Nanobody variants against virulence-associated protein I

Target, the bacterial virulence-associated protein I: MSIPAGKNEMPAIHPGEILREEYLKPMGLSAHALAKALHVSPSRINEIVREQRGITADTALRLVRYFGGDAQSWLNMQTAYDLKMAEQDKQSINIIIPLSTDARNVEL

Starting nanobody (VHH): EVQLVESGGGLVQPGRSLTLSCAASGFTSSIGKMGWYRQAPGKQRELVAAIINANTNYADSVKGRFTISRDNAKNSIYLQMNSLRPEDTALYYCAANDLSTFQRYWGQGTQVTVSS

In silico complex, binder last:
């Protein structure tokens, strides 16, 4: 049964879950084998699949070269995860006072 | 709308062959991983075969008997099932994921029954 795309709500899914559950497991690839194929350290891939390290642009480009797809999609997922995690700590944001609408002058 | 449509299931005798087909439509970006899963009565759905580009993987129970293939021009995958056994009796599902959203989609399934 297909599940259509829902609202614009971004779930808090770490890209490492997708890499582990949608790529490594179905293809029978270990994190170590993927690291060798991508020419990166095993610790980078292990930490990503354990959801302890994020996907950088470098990692996204290597993943796309190997599996296909689009690097921006990996980075969008990482950004959504990072934003969702940061929103859980509202105290550091709530001390910021919004800029007044009375601020007017912009000089070039 | 994304759709996956399976076909080719049926009732066959042990040792015979079937070919399953799955046609994908409605994807707005590239389709990534595609695969076949199966669910026997009272059991969990399990991976049978997966394909990304030209790379394939198979469950140990079907290695050497089943072959997955993909026709990118038709957005279709196939499962050639040879030397069928009663243990292969299950509802077979096609699955695919969208490369931009990573959303996985499932078909409705096609029944394969292997019985004498």
């Amino acid at each position: 049964m297909s599940i259509p795309a829902g609202k614009n709500e971004m779930p808090a899914i770490h890209p490492g879950e997708i890499l582990r559950e949608e790529y490594l497991k179905p293809m029978g690839l270990s994190a170590h084998a993927l690291a060798k194929a991508l020419h990166v350290s095993p610790s980078r891939i292990n930490e990503i699949v354990r959801e302890q390290r994020g996907i950088t642009a470098d990692t996204a480009l290597r993943l796309v070269r190997y599996f296909g797809g689009d690097a921006q999609s990996w980075l969008n997922m990482q950004t959504a995860y990072d934003l969702k995690m940061a929103e859980q700590d509202k105290q550091s944001i709530n001390i910021i006072i919004p800029l007044s609408t009375d601020a007017r002058n912009v000089e070039l | 709308e994304v759709q996956l449509v399976e076909s080719g299931g049926g009732l066959v005798q042990p040792g015979r062959s079937l070919t399953l087909s799955c046609a994908a439509s409605g994807f707005t970006s590239s389709i990534g991983k595609m695969g076949w899963y199966r669910q026997a009565p009272g059991k969990q759905r399990e991976l049978v075969a997966a394909i990304i580009n030209a790379n394939t993987n198979y469950a140990d129970s079907v290695k050497g008997r089943f072959t997955i293939s993909r026709d990118n021009a038709k957005n279709s995958i196939y499962l050639q099932m040879n030397s069928l056994r009663p243990e292969d009796t299950a509802l077979y599902y096609c699955a695919a994921n969208d490369l931009s959203t990573f959303q996985r989609y499932w078909g409705q399934g096609t029944q394969v029954t292997v019985s004498s």

The site lay mainly on two helical stretches of the target and their adjoining loops. One supplied Ile18, Glu21, Glu22, Tyr23, Pro26 and Met27, and the other Phe67, Gly68, Gly69, Ser73, Trp74 and Met77. In the starting design, the binder's CDR2 and framework residue Leu47 covered the area around target Pro26 and Met27, CDR1 reached Glu22 and Pro26, and CDR3 spanned both stretches.

Every structure here was computed, and each verdict on binding came from assessing a modelled interface, with nothing measured. Residues are numbered sequentially along each chain, not by an antibody scheme.

1. R104P replaced Arg104 in the binder's CDR3, which formed a salt bridge with target Glu22. The calculation disfavored the variant relative to the starting design. No reliable binding geometry emerged, but proline has neither the charge nor the reach to pair with a glutamate, and its ring may also have constrained the loop.

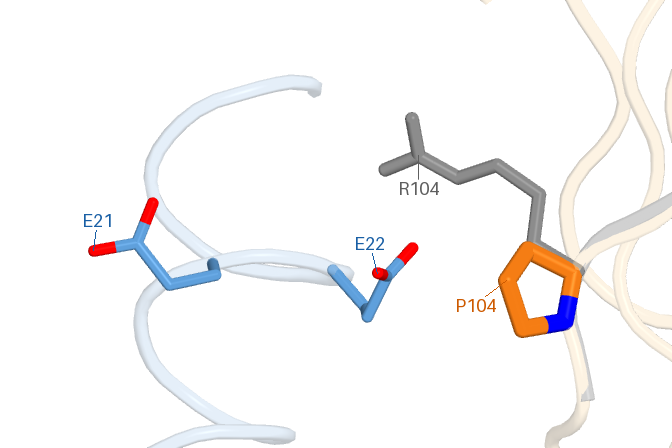
R104P laid onto the earlier design's pose, with the old side chain in gray, the new one in orange and target Glu21 and Glu22 in blue. Only one of the repeated predictions is pictured each time, with dashes for its possible hydrogen bonds; the text goes by what most predictions agree on, which may be fewer bonds.

2. N53D changed Asn53 in CDR2, which only grazed target Tyr66 and Phe67. This was predicted to destabilize the complex, so the starting design stayed. The variant could not be placed with confidence. Aspartate is close to asparagine in shape, which suggested that the added charge or the lost amide hydrogen-bond donor mattered.

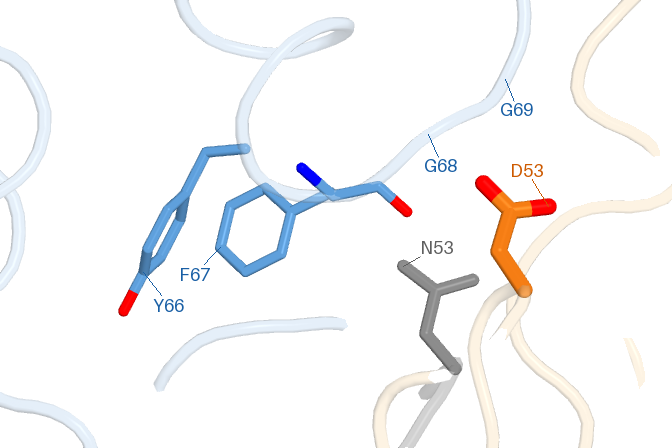
N53D beside target Tyr66, Phe67, Gly68 and Gly69.

3. N53V put a small, branched hydrophobic side chain at the same binder position, at the edge of target Tyr66 and Phe67. It too was disfavored against the starting design, and its placement was uncertain. The faint contacts of Asn53 explained neither result; its amide may have helped to shape CDR2.

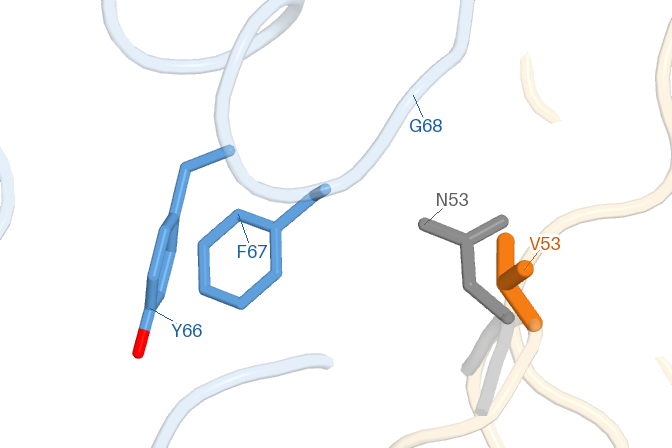
N53V laid onto the earlier pose, near target Tyr66, Phe67 and Gly68.

4. S100P altered CDR3 residue Ser100, whose backbone was hydrogen-bonded to target Ser73. The substitution was predicted to destabilize the complex and was dropped. The model gave no dependable pose. Proline lacks a backbone NH and restricts the main chain, and either effect could have disrupted that bond.

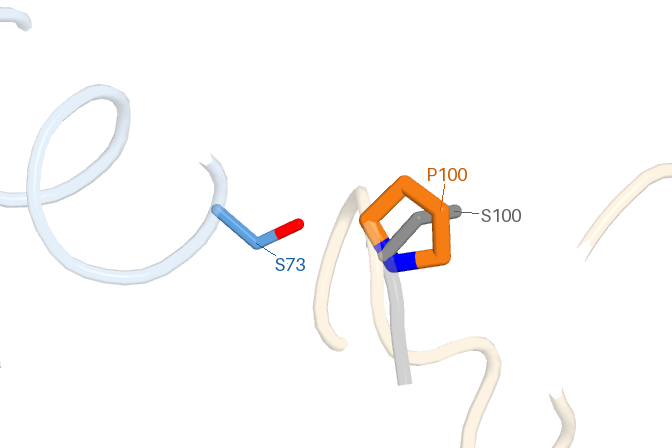
S100P next to target Ser73.

5. K33Y+L99Q changed Lys33 in CDR1, which lay against target Glu22 and Pro26 and formed a salt bridge with Glu22, and Leu99 in CDR3, which rested on target Gly69. The calculation strongly favored the pair, and it became the best design so far. Tyr33 kept the packing without the salt bridge, while Gln99 stayed on Gly69 and added a hydrogen bond to target Tyr23. Elsewhere in the binder, Phe102 gained contact with Tyr23 as Ile52 lost it, and Arg104 now lay against Glu22 and hydrogen-bonded to the backbone of target Glu21. An aromatic ring against proline and the new polar bonds were both plausible contributors, but neither substitution was tested alone.

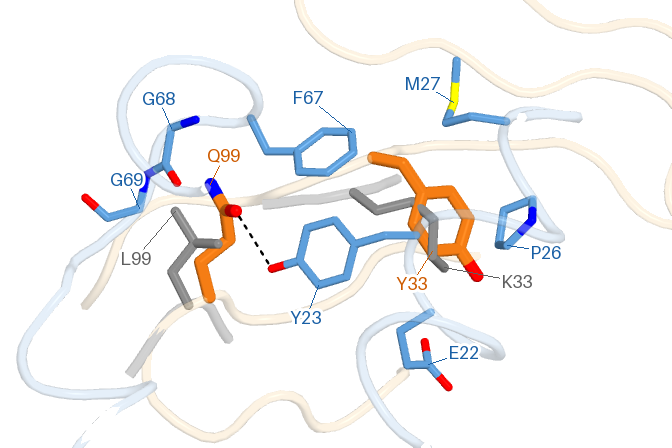
K33Y+L99Q among target Glu22, Tyr23, Pro26, Met27 and Phe67 to Gly69.

6. N53M+N97Y enlarged two binder residues that made only marginal contact, Asn53 with target Tyr66 and Phe67, and Asn97 in CDR3 with target Glu22 and Tyr23. Compared with the best design so far, the variant was predicted to destabilize the complex greatly. No trustworthy pose was available to explain this. Losing Asn53 had been unfavorable before and may have contributed again, while the effect of Tyr97 remained unknown.

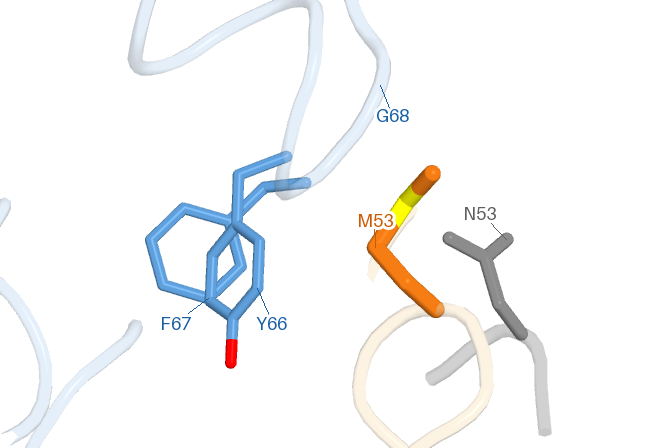
N53M laid onto the earlier pose, with target Tyr66, Phe67 and Gly68.

7. I52L exchanged Ile52 in CDR2, which sat against target Met27 and Phe67, for its isomer. The change was predicted to stabilize the complex and was carried forward with K33Y+L99Q. Leu52 touched the same target residues, so the contacts alone did not explain the gain. Leucine branches farther from the backbone and may have fitted this hydrophobic patch more comfortably.

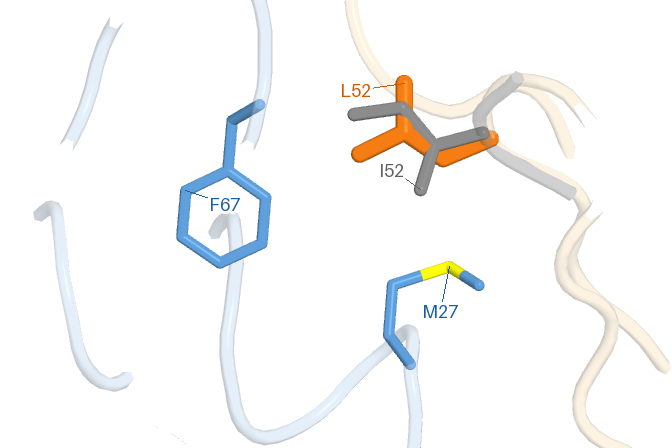
I52L against target Met27 and Phe67.

8. Q99L+S100Q changed neighbors in CDR3: Gln99, which hydrogen-bonded to target Tyr23 and rested on Gly69, and Ser100, whose backbone bonded to target Ser73. The calculation strongly disfavored the combination. Leu99 lay against Tyr23, Gly68 and Gly69 without the hydrogen bond, and Gln100 preserved the backbone bond. The lost polar contact at position 99 was a likely cause, although a cost from the larger residue at 100 could not be excluded.

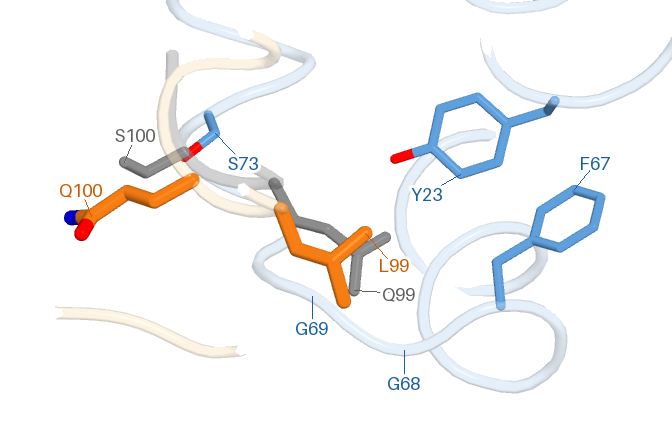
Q99L+S100Q with target Tyr23, Phe67, Gly68, Gly69 and Ser73.

9. I51M+F102Y replaced Ile51 in CDR2, which just brushed target Met27, and Phe102 in CDR3, which nestled among target Ile18, Tyr23, Ser73, Trp74 and Met77. A large destabilization was predicted, and the variant had no well-defined pose. The tyrosine hydroxyl may have been hard to accommodate in those mostly nonpolar surroundings, or Met51 may have disturbed the base of CDR2.

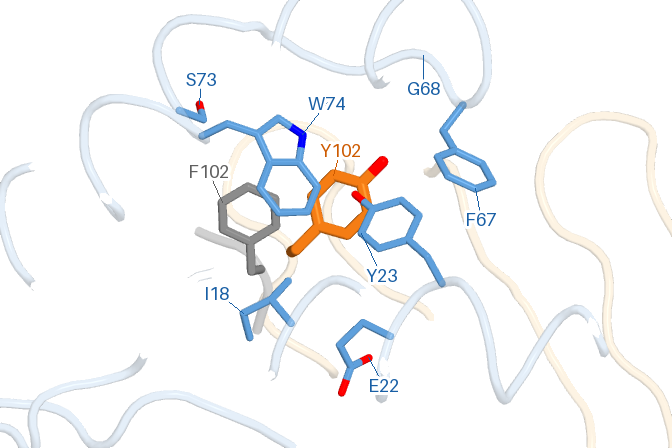
F102Y laid onto the earlier pose, among target residues including Ile18, Tyr23, Ser73 and Trp74.

10. N53I replaced binder Asn53, which by now lightly touched only target Tyr66. The variant was strongly disfavored by the calculation and could not be positioned reliably. As with aspartate and valine, direct contacts did not account for the loss, which again suggested a role for asparagine in the conformation of the loop.

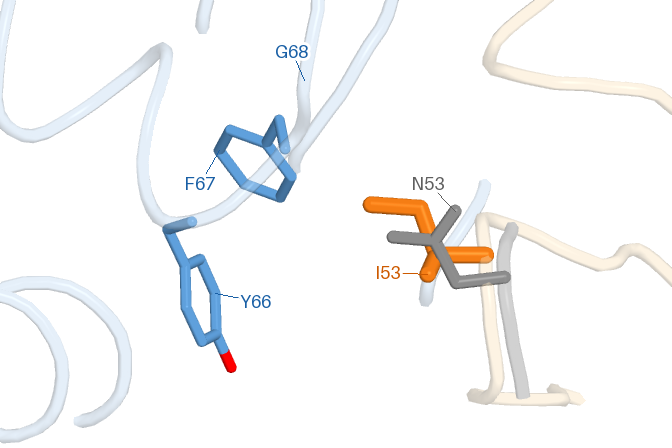
N53I laid onto the earlier pose, beside target Tyr66, Phe67 and Gly68.

11. N53Y+R104K changed the same lightly engaged asparagine together with binder Arg104, which lay against target Met1 and Glu22, formed a salt bridge with Glu22 and hydrogen-bonded to the Glu21 backbone. The pair was predicted to destabilize the complex. Tyr53 made a hydrogen bond to the backbone of target Phe67. Lys104 retained the packing and salt bridge at Glu22 but lost Met1 and Glu21. Its amine probably could not bridge partners as arginine's guanidinium group did, though removing Asn53 could equally have explained the result.

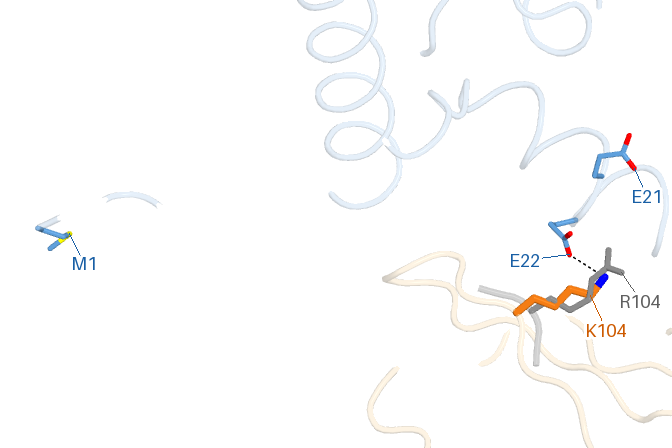
R104K near target Met1, Glu21 and Glu22.

12. Y33F+F102Y removed a hydroxyl from binder Tyr33, which lay on target Glu22 and Pro26, and added one to binder Phe102, which contacted target Ile18, Tyr23, Ser73, Trp74 and Met77. The calculation disfavored this variant by a wide margin and left its binding geometry unresolved. Both variants containing Tyr102 had fared badly, which cast suspicion on that hydroxyl, but each also carried another substitution.

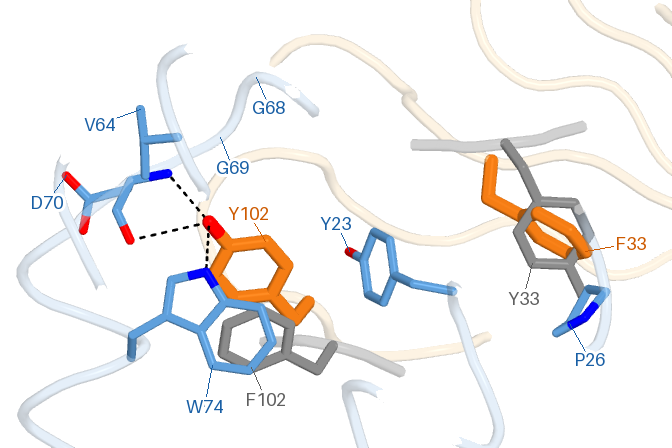
Y33F+F102Y with target residues including Tyr23, Pro26, Gly69 and Trp74.

13. F102M put a flexible hydrophobic chain in place of the binder's ring among target Ile18, Tyr23, Ser73, Trp74 and Met77. It was predicted to destabilize the complex. Met102 kept all of those partners except Tyr23. Binder Asn97 gained a hydrogen bond to Tyr23, and Gln99 gained one to the backbone of target Gly69. These additions apparently did not make up for the broad, rigid surface of phenylalanine.

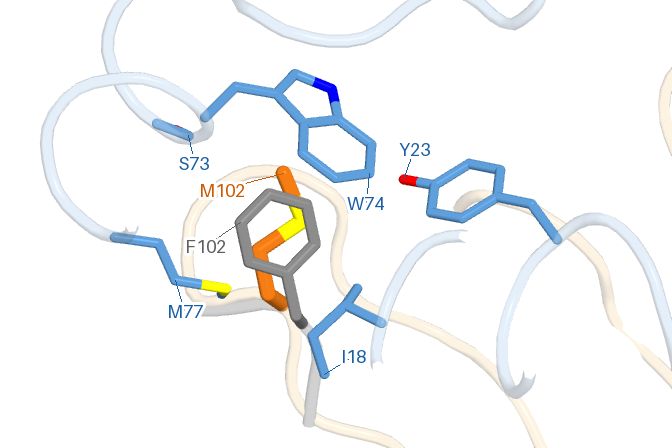
F102M among target Ile18, Tyr23, Ser73, Trp74 and Met77.

14. N97L+Q99R altered two CDR3 residues: Asn97, which scarcely reached target Glu22 and Tyr23, and Gln99, which hydrogen-bonded to Tyr23 and rested on target Gly69. Predicted stability was about unchanged, and the best design so far was retained. Leu97 packed against Glu22 and Tyr23. Arg99 gave up the Tyr23 bond, bonding instead to the backbone of target Phe67 and lying against Gly68. A gain at 97 may have offset a loss at 99, or both changes may have been nearly neutral.

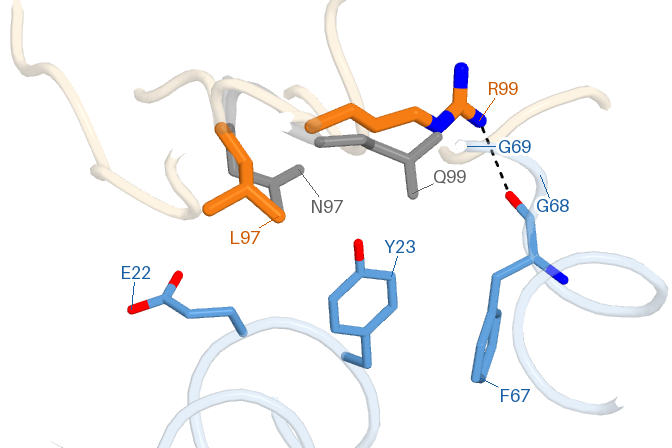
N97L+Q99R beside target Glu22, Tyr23, Phe67, Gly68 and Gly69.

15. N97F introduced an aromatic ring at binder Asn97, still in only glancing contact with target Glu22 and Tyr23. The calculation favored it, making it the best design so far. Phe97 packed against both residues. Binder Tyr33 gained a hydrogen bond to Glu22, and binder Gln99 came to rest against Tyr23 as Phe102 lost that contact. The ring probably filled space that asparagine had left open.

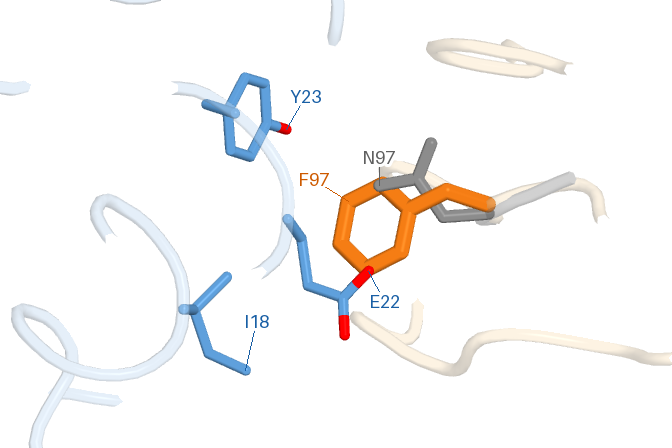
N97F with target Ile18, Glu22 and Tyr23.

16. Q99E placed a negative charge at binder Gln99, which lay against target Tyr23 and Gly69 and hydrogen-bonded to Tyr23 and the Phe67 backbone. The substitution was predicted to destabilize the complex and was not kept. Glu99 retained only the bond to Tyr23. A carboxylate cannot donate a hydrogen bond to a backbone carbonyl and is costly to shield from water, which probably made it a poorer match than the amide.

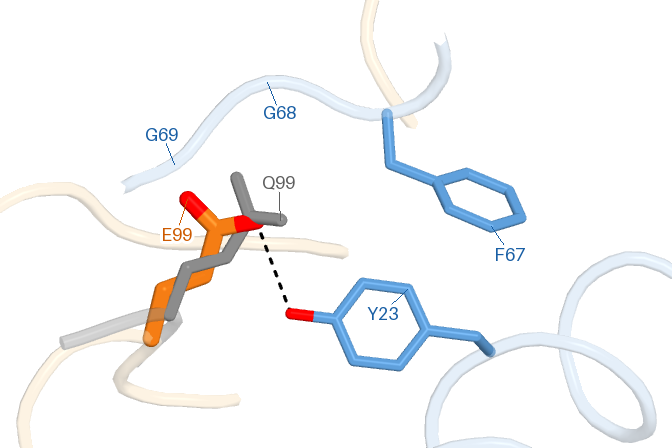
Q99E near target Tyr23, Phe67, Gly68 and Gly69.

The best design overall carried K33Y+I52L+N97F+L99Q. The calculation strongly favored it over the starting design, and its interface was predicted with confidence.

Final nanobody: EVQLVESGGGLVQPGRSLTLSCAASGFTSSIGYMGWYRQAPGKQRELVAAILNANTNYADSVKGRFTISRDNAKNSIYLQMNSLRPEDTALYYCAAFDQSTFQRYWGQGTQVTVSS

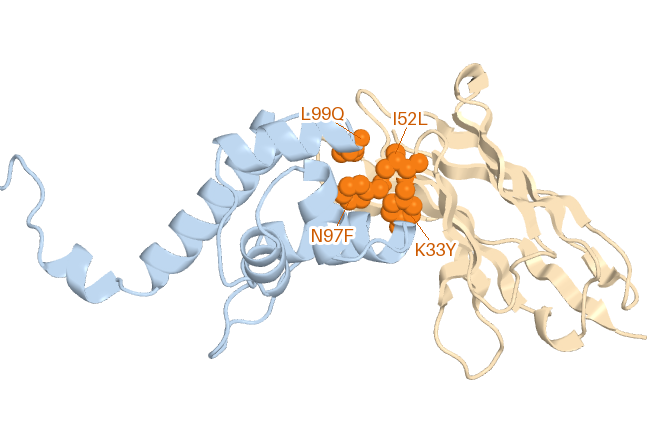
The whole final complex, with the target in pale blue, the binder in pale orange and the side chains that differ from the start as orange spheres.

Taken together, the predictions favored a binder that covered the target's helical surface with aromatic and aliphatic side chains. Binder Tyr33 lay on target Glu22 and Pro26, although its benefit was never separated from that of Gln99. Phenylalanine was preferred to asparagine at binder position 97, against target Glu22 and Tyr23, and to methionine at 102, against target Ile18, Ser73, Trp74 and Met77. Leucine at 52 suited target Met27 and Phe67 better than isoleucine did. Binder Leu47, Ala50 and Asn57 completed the cover of target Pro26 and Met27 but were never varied.

Around this packing, the favored design placed a neutral amide at binder position 99 to link target Tyr23 and the Phe67 backbone, arginine at 104 to engage target Glu22 and the Glu21 backbone, and a main chain at 100 able to bond to target Ser73. The predictions argued against proline at 100 or 104, glutamate at 99 and, less certainly, tyrosine at 102. They also favored keeping binder Asn53: it hardly touched the target, yet every variant that replaced it was disfavored.